# Mutational analysis of a nanobody designed against dCTP deaminase

The starting design was a 126-residue nanobody (VHH) directed at dCTP deaminase from Pseudomonadota. All structures and outcomes were computed rather than measured.

Target sequence: MFLSDIKIRDLLEKGDLFITPKPAEKDIRPNAIRVHLCHTLIKYDDQTVDPGKDIEIKHSTIDLTRQPYTLKPGEFILGSTIESIKTPRNLCGFLDGRSTLARLGLNIHITAAVTDGLYEDARTITLEIQNAGNMHLVLSHKMAIGSLLFAELDQPVGQSTHGRYKGQKGATVANLKDQLT

Starting nanobody: EVQLVESGGGLVQAGDSLRLSCTASGRTISNKPVAWFRQAPGKEREFVSVIRPSSGTTDYADSVRGRFSISADSAKNTVYLQMNSLKPEDTAVYYCAVQILRLTASGGRLEMQFHWGQGTQVTVSS

Predicted complex (target, then binder):
């Protein structure tokens, strides 16, 4: 069952659903939490990639702190939510776009709408941002970029997962700082 | 593969200044954030400063704010840490770092990993 705003508020108050920063009232929608674009984008370099081989993915980092980024038709870029979310073991999260942005051609997930990594630690959600339209679209820090819905699982997840540590997570040096402090 | 080489460390007296350099080879670092960390003997590695290339935005740990200044020279593929009014508490090995994004075929995973320099020793005597 998808959760309504009443259940979402209850879980937030109890601490069973943890979201930081705490959602503003306007961002608690009837069946979702509004999520916002973080200041960091990752743009891949032009590169040939065989997914069956170990390779470094060359990229540059874009910082939205002082100026927005214009996303060209057909352009793909990675972003992240400002919100870090931790769900209890009986919930699954679903990332949905905003209808207005979608009708302008902005996609925020390709195939990664379902969350599966939020049980151990609070994490931001990676956004797979694509301009599928023919207009140039402006991305700004803190813009409302999507919605996160929650569904109850038929049973709590059985497998205990702890973060596999292989280095730092996230898209920016800001995440590097946060991971170490 | 990227290599980061720190330089400019040494033995100085309290109140002195030093400028550390981090020069990259094998890859441009001016298009991604570059950070300085330090590790004192017996302590955990701690954040010192970061510079973000597209905005020029910088940030500092509270313990160094106002004394340290980070800057970049993209033509030289180099990031600098100007350390003024040094204190004995600033004694540490200083490391520069960038994140590298790697795809691992065996796990089908796309991961950000720290890439560290070898470090440069800074010793501040009282």
């Amino acid at each position: 069952m998808f959760l309504s705003d009443i259940k979402i508020r209850d879980l937030l108050e109890k601490g069973d659903l943890f979201i930081t920063p705490k959602p503003a009232e306007k961002d608690i929608r009837p069946n979702a939490i509004r999520v916002h674009l973080c200041h960091t984008l990752i743009k891949y370099d032009d590169q040939t990639v065989d997914p069956g081989k170990d390779i470094e993915i060359k990229h540059s980092t874009i910082d939205l702190t002082r100026q927005p980024y214009t996303l060209k038709p057909g352009e793909f870029i990675l972003g992240s939510t400002i919100e870090s979310i931790k769900t209890p073991r009986n919930l699954c999260g679903f990332l949905d776009g905003r209808s207005t942005l979608a009708r302008l051609g902005l996609n925020i997930h390709i195939t990664a709408a379902v969350t599966d990594g939020l049980y151990e630690d609070a994490r931001t959600i990676t956004l797979e941002i694509q301009n599928a339209g023919n207009m140039h679209l402006v991305l700004s820090h803190k813009m409302a970029i999507g919605s996160l819905l929650f569904a109850e699982l038929d049973q709590p997840v059985g497998q205990s997962t702890h973060g596999r540590y292989k280095g730092q997570k996230g898209a920016t040096v800001a995440n590097l700082k946060d991971q170490l402090t | 593969e990227v290599q980061l080489v720190e330089s400019g460390g040494g033995l100085v007296q309290a109140g002195d200044s030093l400028r550390l350099s981090c020069t990259a080879s094998g890859r441009t670092i001016s298009n991604k954030p570059v950070a300085w960390f330090r590790q004192a003997p017996g302590k955990e590695r701690e954040f010192v400063s970061v510079i973000r290339p597209s905005s020029g935005t910088t940030d500092y740990a509270d313990s160094v704010r106002g004394r340290f200044s980070i800057s970049a020279d993209s033509a030289k593929n180099t990031v600098y840490l100007q350390m003024n009014s040094l204190k004995p508490e600033d004694t540490a090995v200083y490391y520069c770092a960038v994140q590298i994004l790697r795809l691992t075929a065996s796990g089908g995973r796309l991961e950000m990993q720290f890439h560290w320099g070898q470090g440069t020793q800074v010793t501040v005597s009282s």

Numbering is sequential along each chain, not by an antibody scheme. Residues belong to the nanobody unless assigned to the target.

CDR3 lay along a target loop, with L101 and L103 forming backbone hydrogen bonds to target I57 and I55. CDR1 met the target strand at H59 to T61, and CDR2 hydrogen-bonded to target D63. Framework F37 and F47, with CDR3's F114, rested against the target helix bearing L176, K177 and L180. Each mutant was built on and compared with the baseline, the best design up to that point.

## Q99L and F114A

The predicted interaction with the target suffered in the Q99L/F114A mutant. In CDR3, Q99 had only grazed the target, whereas F114 had covered target Q168, L176 and L180. The mutant could not be placed reliably. Removing an aromatic ring from a largely hydrophobic patch was a plausible cause, although Q99L may have contributed.

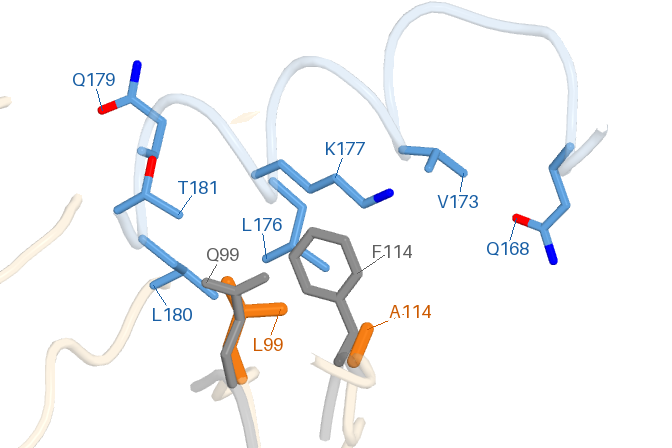
Q99L and F114A near target Q168, L176 and L180, with old side chains gray, new ones orange and target residues blue. In every panel, a dashed line is a polar contact in that particular model; some don't hold up in repeat predictions, and the text doesn't count them.

## V50I and D59S

The V50I/D59S mutant was predicted to bind far less strongly than the baseline. In CDR2, V50 had made no steady contact, and D59 had formed a salt bridge with target K177 that neutral serine cannot reproduce. No dependable pose emerged to distinguish the two mutations' effects.

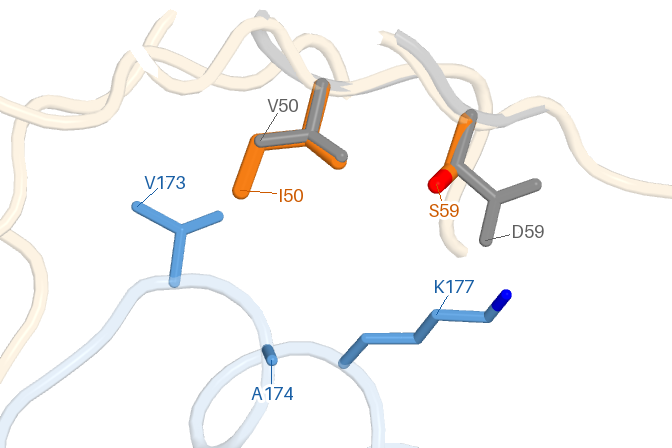
V50I and D59S, overlaid on the baseline pose, near target V173, A174 and K177.

## T57S and R102T

The sequence containing T57S and R102T bound much more loosely in the model. T57 in CDR2 had only skimmed target D63, T65 and R66, and R102 in CDR3 had skimmed target D54 to E56. The mutant's placement was uncertain, and these faint contacts did not explain the loss.

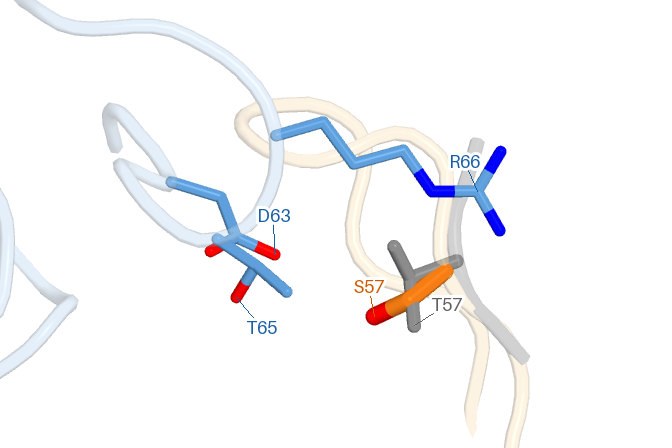
T57S, overlaid on the baseline pose, beside target D63, T65 and R66.

## T57S and L103Y

Predicted engagement of the target intensified with T57S and L103Y, and both were carried forward. Y103 kept leucine's backbone bond and its contacts with target P51, I55 and I57, adding a hydrogen bond to the target P51 backbone. Tyrosine's ring and hydroxyl appeared to suit this mix of nonpolar side chains and exposed backbone. S57 bonded to target D63, and S55 gained a backbone bond with target R66. Because T57S was tolerated here, R102T became the likelier cause of the preceding loss.

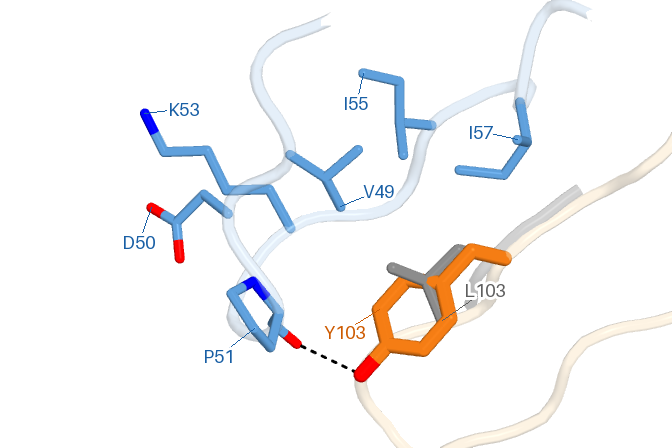
L103Y beside target P51, I55 and I57.

## L101Y and F114V

The modelled interaction suffered with L101Y and F114V. Y101 retained leucine's contacts with target Y44 and I57 and also reached target L78. F114 had lain against target T172 and L176, but valine made no steady contact, a loss that may have outweighed the added reach.

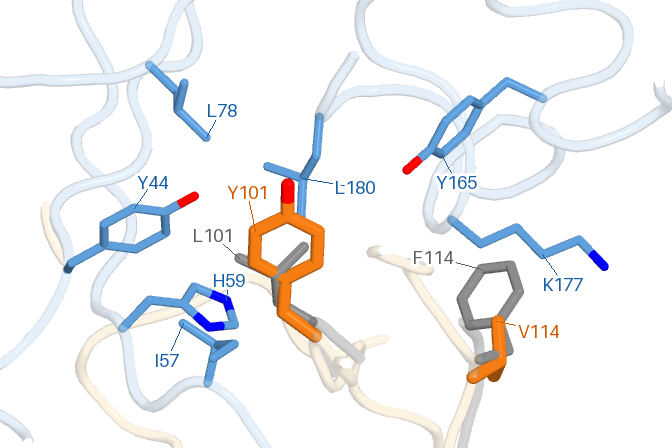
L101Y and F114V with target Y44, I57, L78 and L180.

## R27F, D59E and I100P

The R27F/D59E/I100P mutant was expected to bind much less strongly than the baseline. R27 in CDR1 had formed a salt bridge with target E56, which I100 also touched, while D59 no longer had a steady partner. No reliable pose was obtained. Phenylalanine removed the charge, and proline may have distorted the CDR3 backbone just ahead of its pairing with the target.

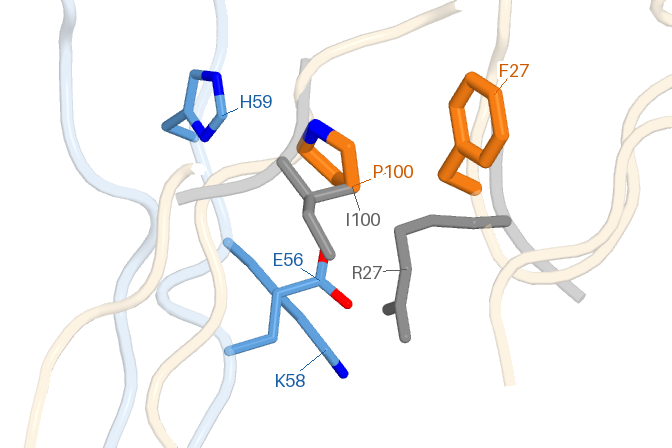
R27F and I100P, overlaid on the baseline pose, near target E56, K58 and H59.

## K32R, R52E and S57T

The sequence containing K32R, R52E and S57T was predicted to bind more loosely. The pose shifted. In CDR1, R32 kept lysine's bond to the target H59 backbone but not its packing. In CDR2, the marginal R52 became a glutamate that touched target V173 but sat near the like-charged target D63, and both T57 and S54 lost hydrogen bonds to that aspartate. Repulsion and lost bonding there could account for the decline.

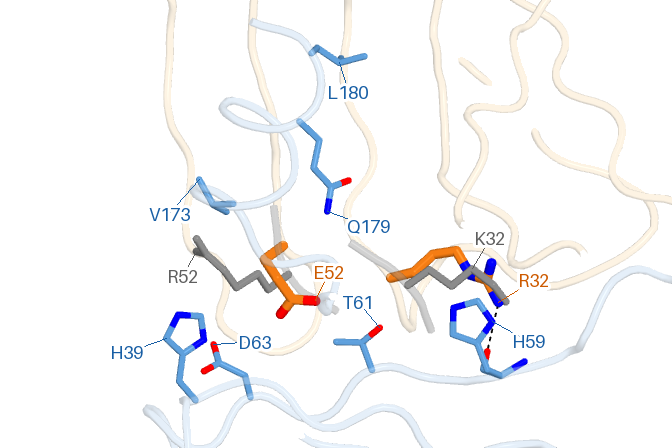
R52E and K32R with target H59, D63 and V173.

## V50F and S55Y

Computed engagement waned sharply with V50F and S55Y. F50 contacted target L176, as valine had in the baseline. Y55 exchanged serine's bonds with target D63 and R66 for one with target H39. The pose moved, and N31 and P33 lost their hold on target S60 and T61, suggesting that the added bulk pried CDR1 off the strand.

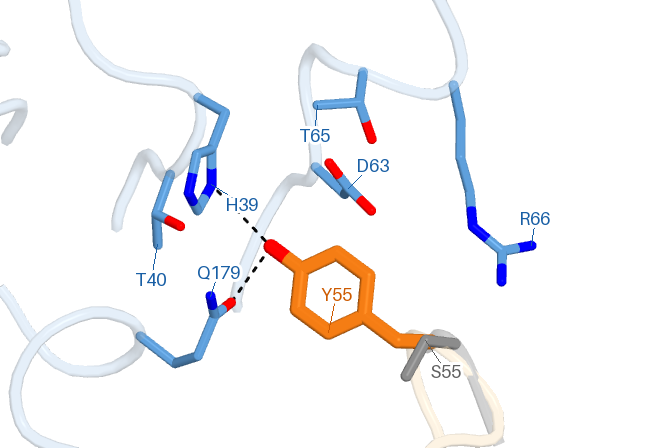
S55Y, with the baseline overlaid on the new pose, near target H39, D63 and R66.

## R52S, Q99E and Y103L

The predicted interaction suffered greatly with R52S, Q99E and Y103L. Positions 52 and 99 remained marginal contacts. L103 lacked tyrosine's bond to the target P51 backbone, and M112 left target I42 as the pose shifted. Leucine had served in the starting design, so that reversion alone may not explain so large a decline.

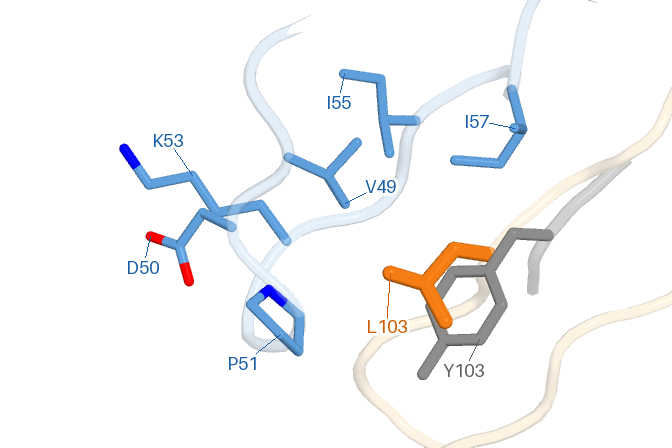
Y103L beside target P51, I55 and I57.

## L101W and F114L

The L101W/F114L mutant appeared, by prediction, to bind far less strongly than the baseline and had no well-defined pose. Tryptophan may have been too large for leucine's place against target Y44 and I57, while L114 offered less surface than phenylalanine to target T172 and L176.

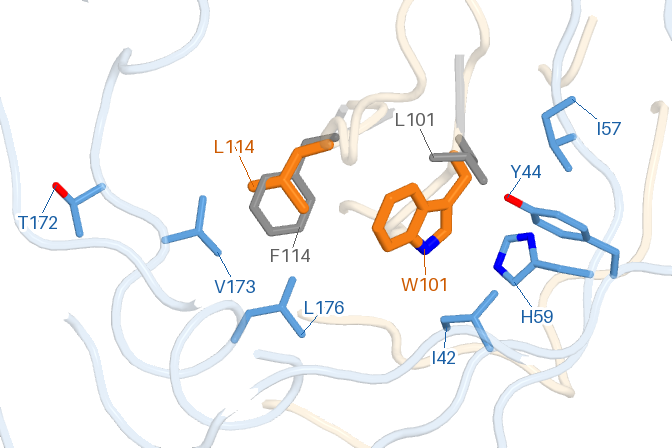
L101W and F114L with target Y44, I57, T172 and L176.

## R52L and M112L

The sequence containing R52L and M112L bound more tightly in the model and became the baseline. Where arginine had scarcely engaged, L52 settled against target T61, whose methyl group offers a nonpolar contact. In CDR3, L112 kept methionine's contact with target I42 but not target H59. In the shifted pose, N31 bonded to target S60 and F37 reached target L180, although S54 released the target D63 backbone. Neither mutation could be credited alone.

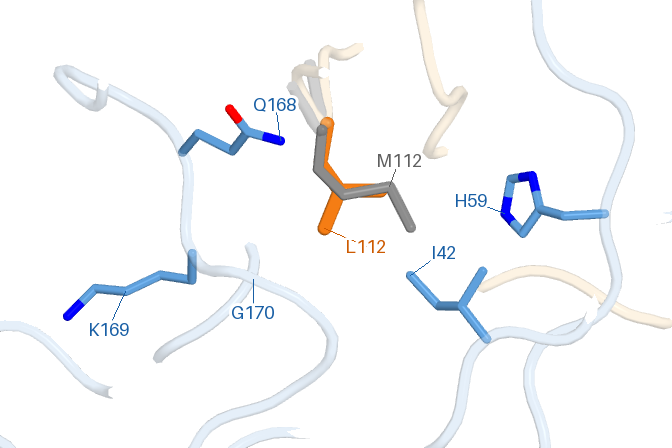
M112L beside target I42 and H59.

## S57L and Y103A

Predicted engagement waned with S57L and Y103A. L57 leaned on target D63 and V173 but could not replace serine's hydrogen bond. A103 preserved the backbone pairing and touched target I57, yet lost tyrosine's packing against target P51 and I55 and its bond to the former. Either loss could have mattered.

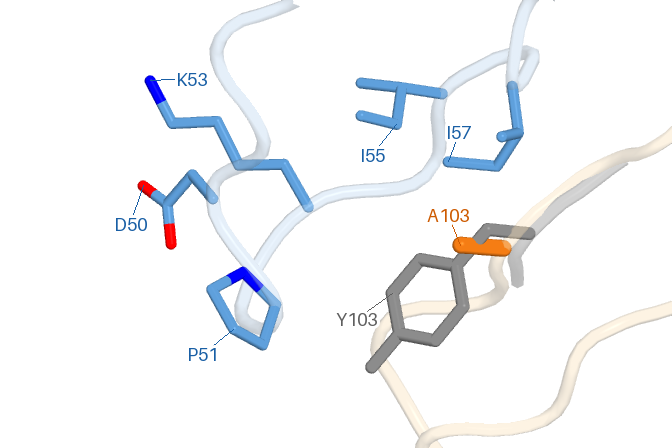
Y103A beside target P51, I55 and I57.

## L101V and E111L

The computed interaction suffered with L101V and E111L. The shorter V101 kept its backbone bond to target I57 but traded target Y44 for target H59, and F47 parted from target K177. Position 111 went from faint contact to nothing steady, making lost packing the likelier explanation.

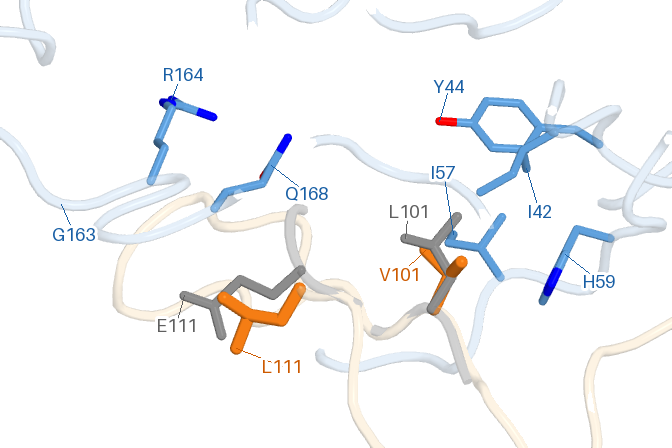
L101V and E111L with target Y44, I57, H59 and R164.

## L101W and A105R

The L101W/A105R mutant was predicted to bind much less strongly than the baseline. A105 had nestled against target G52 and K53, where arginine would introduce bulk and like charge. No trustworthy pose was found, as with the earlier L101W mutant, which strengthened the suspicion that tryptophan did not fit.

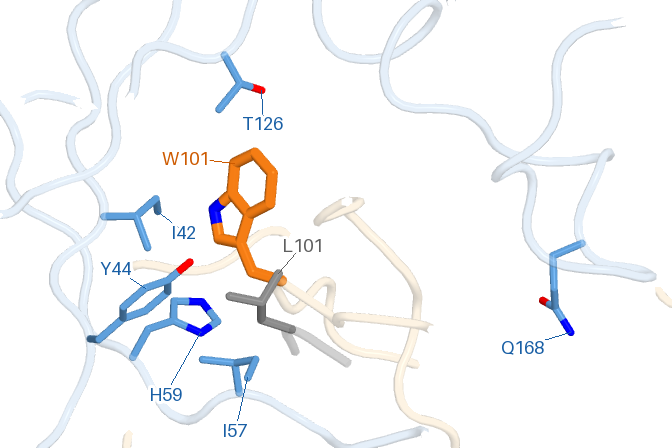
L101W among target I42, Y44, I57 and H59.

## V50G, S54Y and L110Q

The sequence containing V50G, S54Y and L110Q was expected to bind more loosely. Unlike the peripheral serine, Y54 reached target I62, Q67 and Y69 and bonded to the target P68 backbone. Q110 exchanged a backbone bond with target Q168 for a hydrogen bond to target Y44. However, G50 nearly lost target L176, and L52 moved there from target T61. The new contacts apparently did not offset this rearrangement.

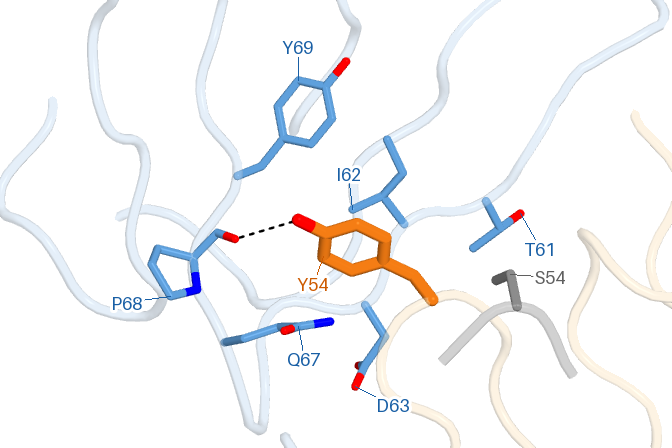
S54Y, with the baseline overlaid on the new pose, near target I62, Q67, P68 and Y69.

## N31Q, R102W and Y103V

Modelled engagement waned steeply with N31Q, R102W and Y103V. Q31 stayed on the target strand but lost asparagine's bond to target S60. W102 lay across target D54 to E56, which arginine had only brushed. V103 gave up target P51 and side-chain packing with target I55, while A105 left target G52 and L112 left target I42. A looser CDR3 grip was a plausible cause.

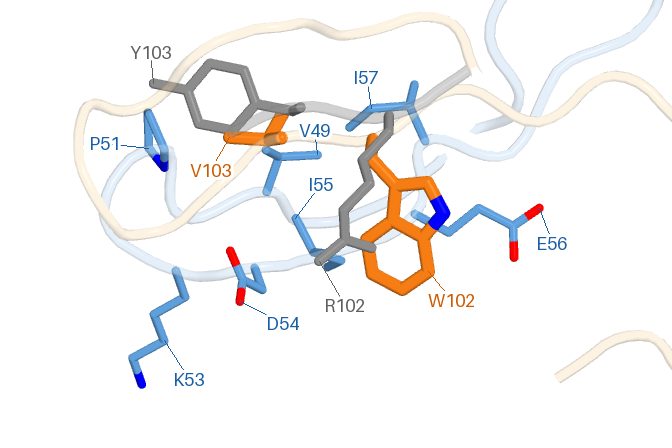
Y103V and R102W along target P51, D54, I55, E56 and I57.

## K32Q, P33V and R109Q

The predicted interaction benefited from K32Q, P33V and R109Q, and all were retained. Q32 kept the bond to the target H59 backbone, V33 replaced proline against target T61, and position 109 remained at the fringe near target R164. D59 gained contact with target V173, while N31 lost its bond to target S60. These exchanges did not clearly explain the gain, although removing positive charge near target R164 may have helped.

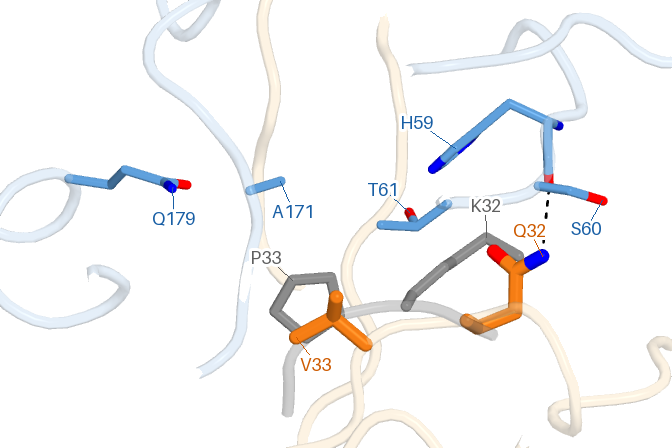
K32Q and P33V beside target H59, S60 and T61.

## L52G and T104L

The L52G/T104L mutant was predicted to bind far less strongly than the baseline. Position 104 still only grazed target D54. Glycine gave up leucine's contact with target T61; P53 moved onto that residue, but V33 left it and S55 released target D63. Despite new CDR1 hydrogen bonds, losing the side chain at position 52 seemed to unsettle the strand contacts.

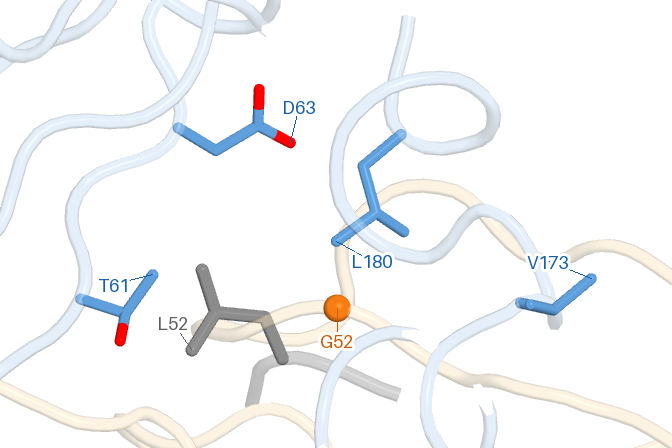
L52G with target T61, D63 and V173.

## Final design and target preferences

The best design carried K32Q, P33V, R52L, T57S, L103Y, R109Q and M112L. Its interface was confidently modelled, and it was predicted to bind far more strongly than the starting design.

Final nanobody: EVQLVESGGGLVQAGDSLRLSCTASGRTISNQVVAWFRQAPGKEREFVSVILPSSGSTDYADSVRGRFSISADSAKNTVYLQMNSLKPEDTAVYYCAVQILRYTASGGQLELQFHWGQGTQVTVSS

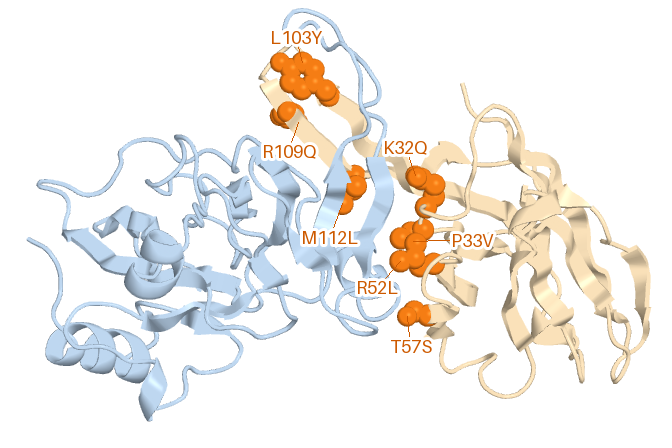
The final complex, with the target pale blue, the nanobody pale orange and side chains differing from the start as orange spheres.

Because mutations were always combined, preferences at single positions remained inferences. The predictions favored CDR3 backbone pairing with target I55 and I57, supported by leucine at 101 against target Y44 and tyrosine at 103 reaching target P51. Leucine at 112 covered target I42, and R27 supplied a positive partner for target E56.

Along the target strand, they favored N31's backbone bond and medium-sized nonpolar side chains at 33 and 52 against target T61, with small hydroxyl-bearing serines at 55 and 57 for target D63. At the target helix, the favored design kept valine at 50 and phenylalanines at 37, 47 and 114.

The predictions disfavored mutants that shortened 103 or 114, resized 50 or 101, enlarged 55, placed acid near target D63, or removed the side chain at 52. Added contacts generally did not help when existing ones were lost.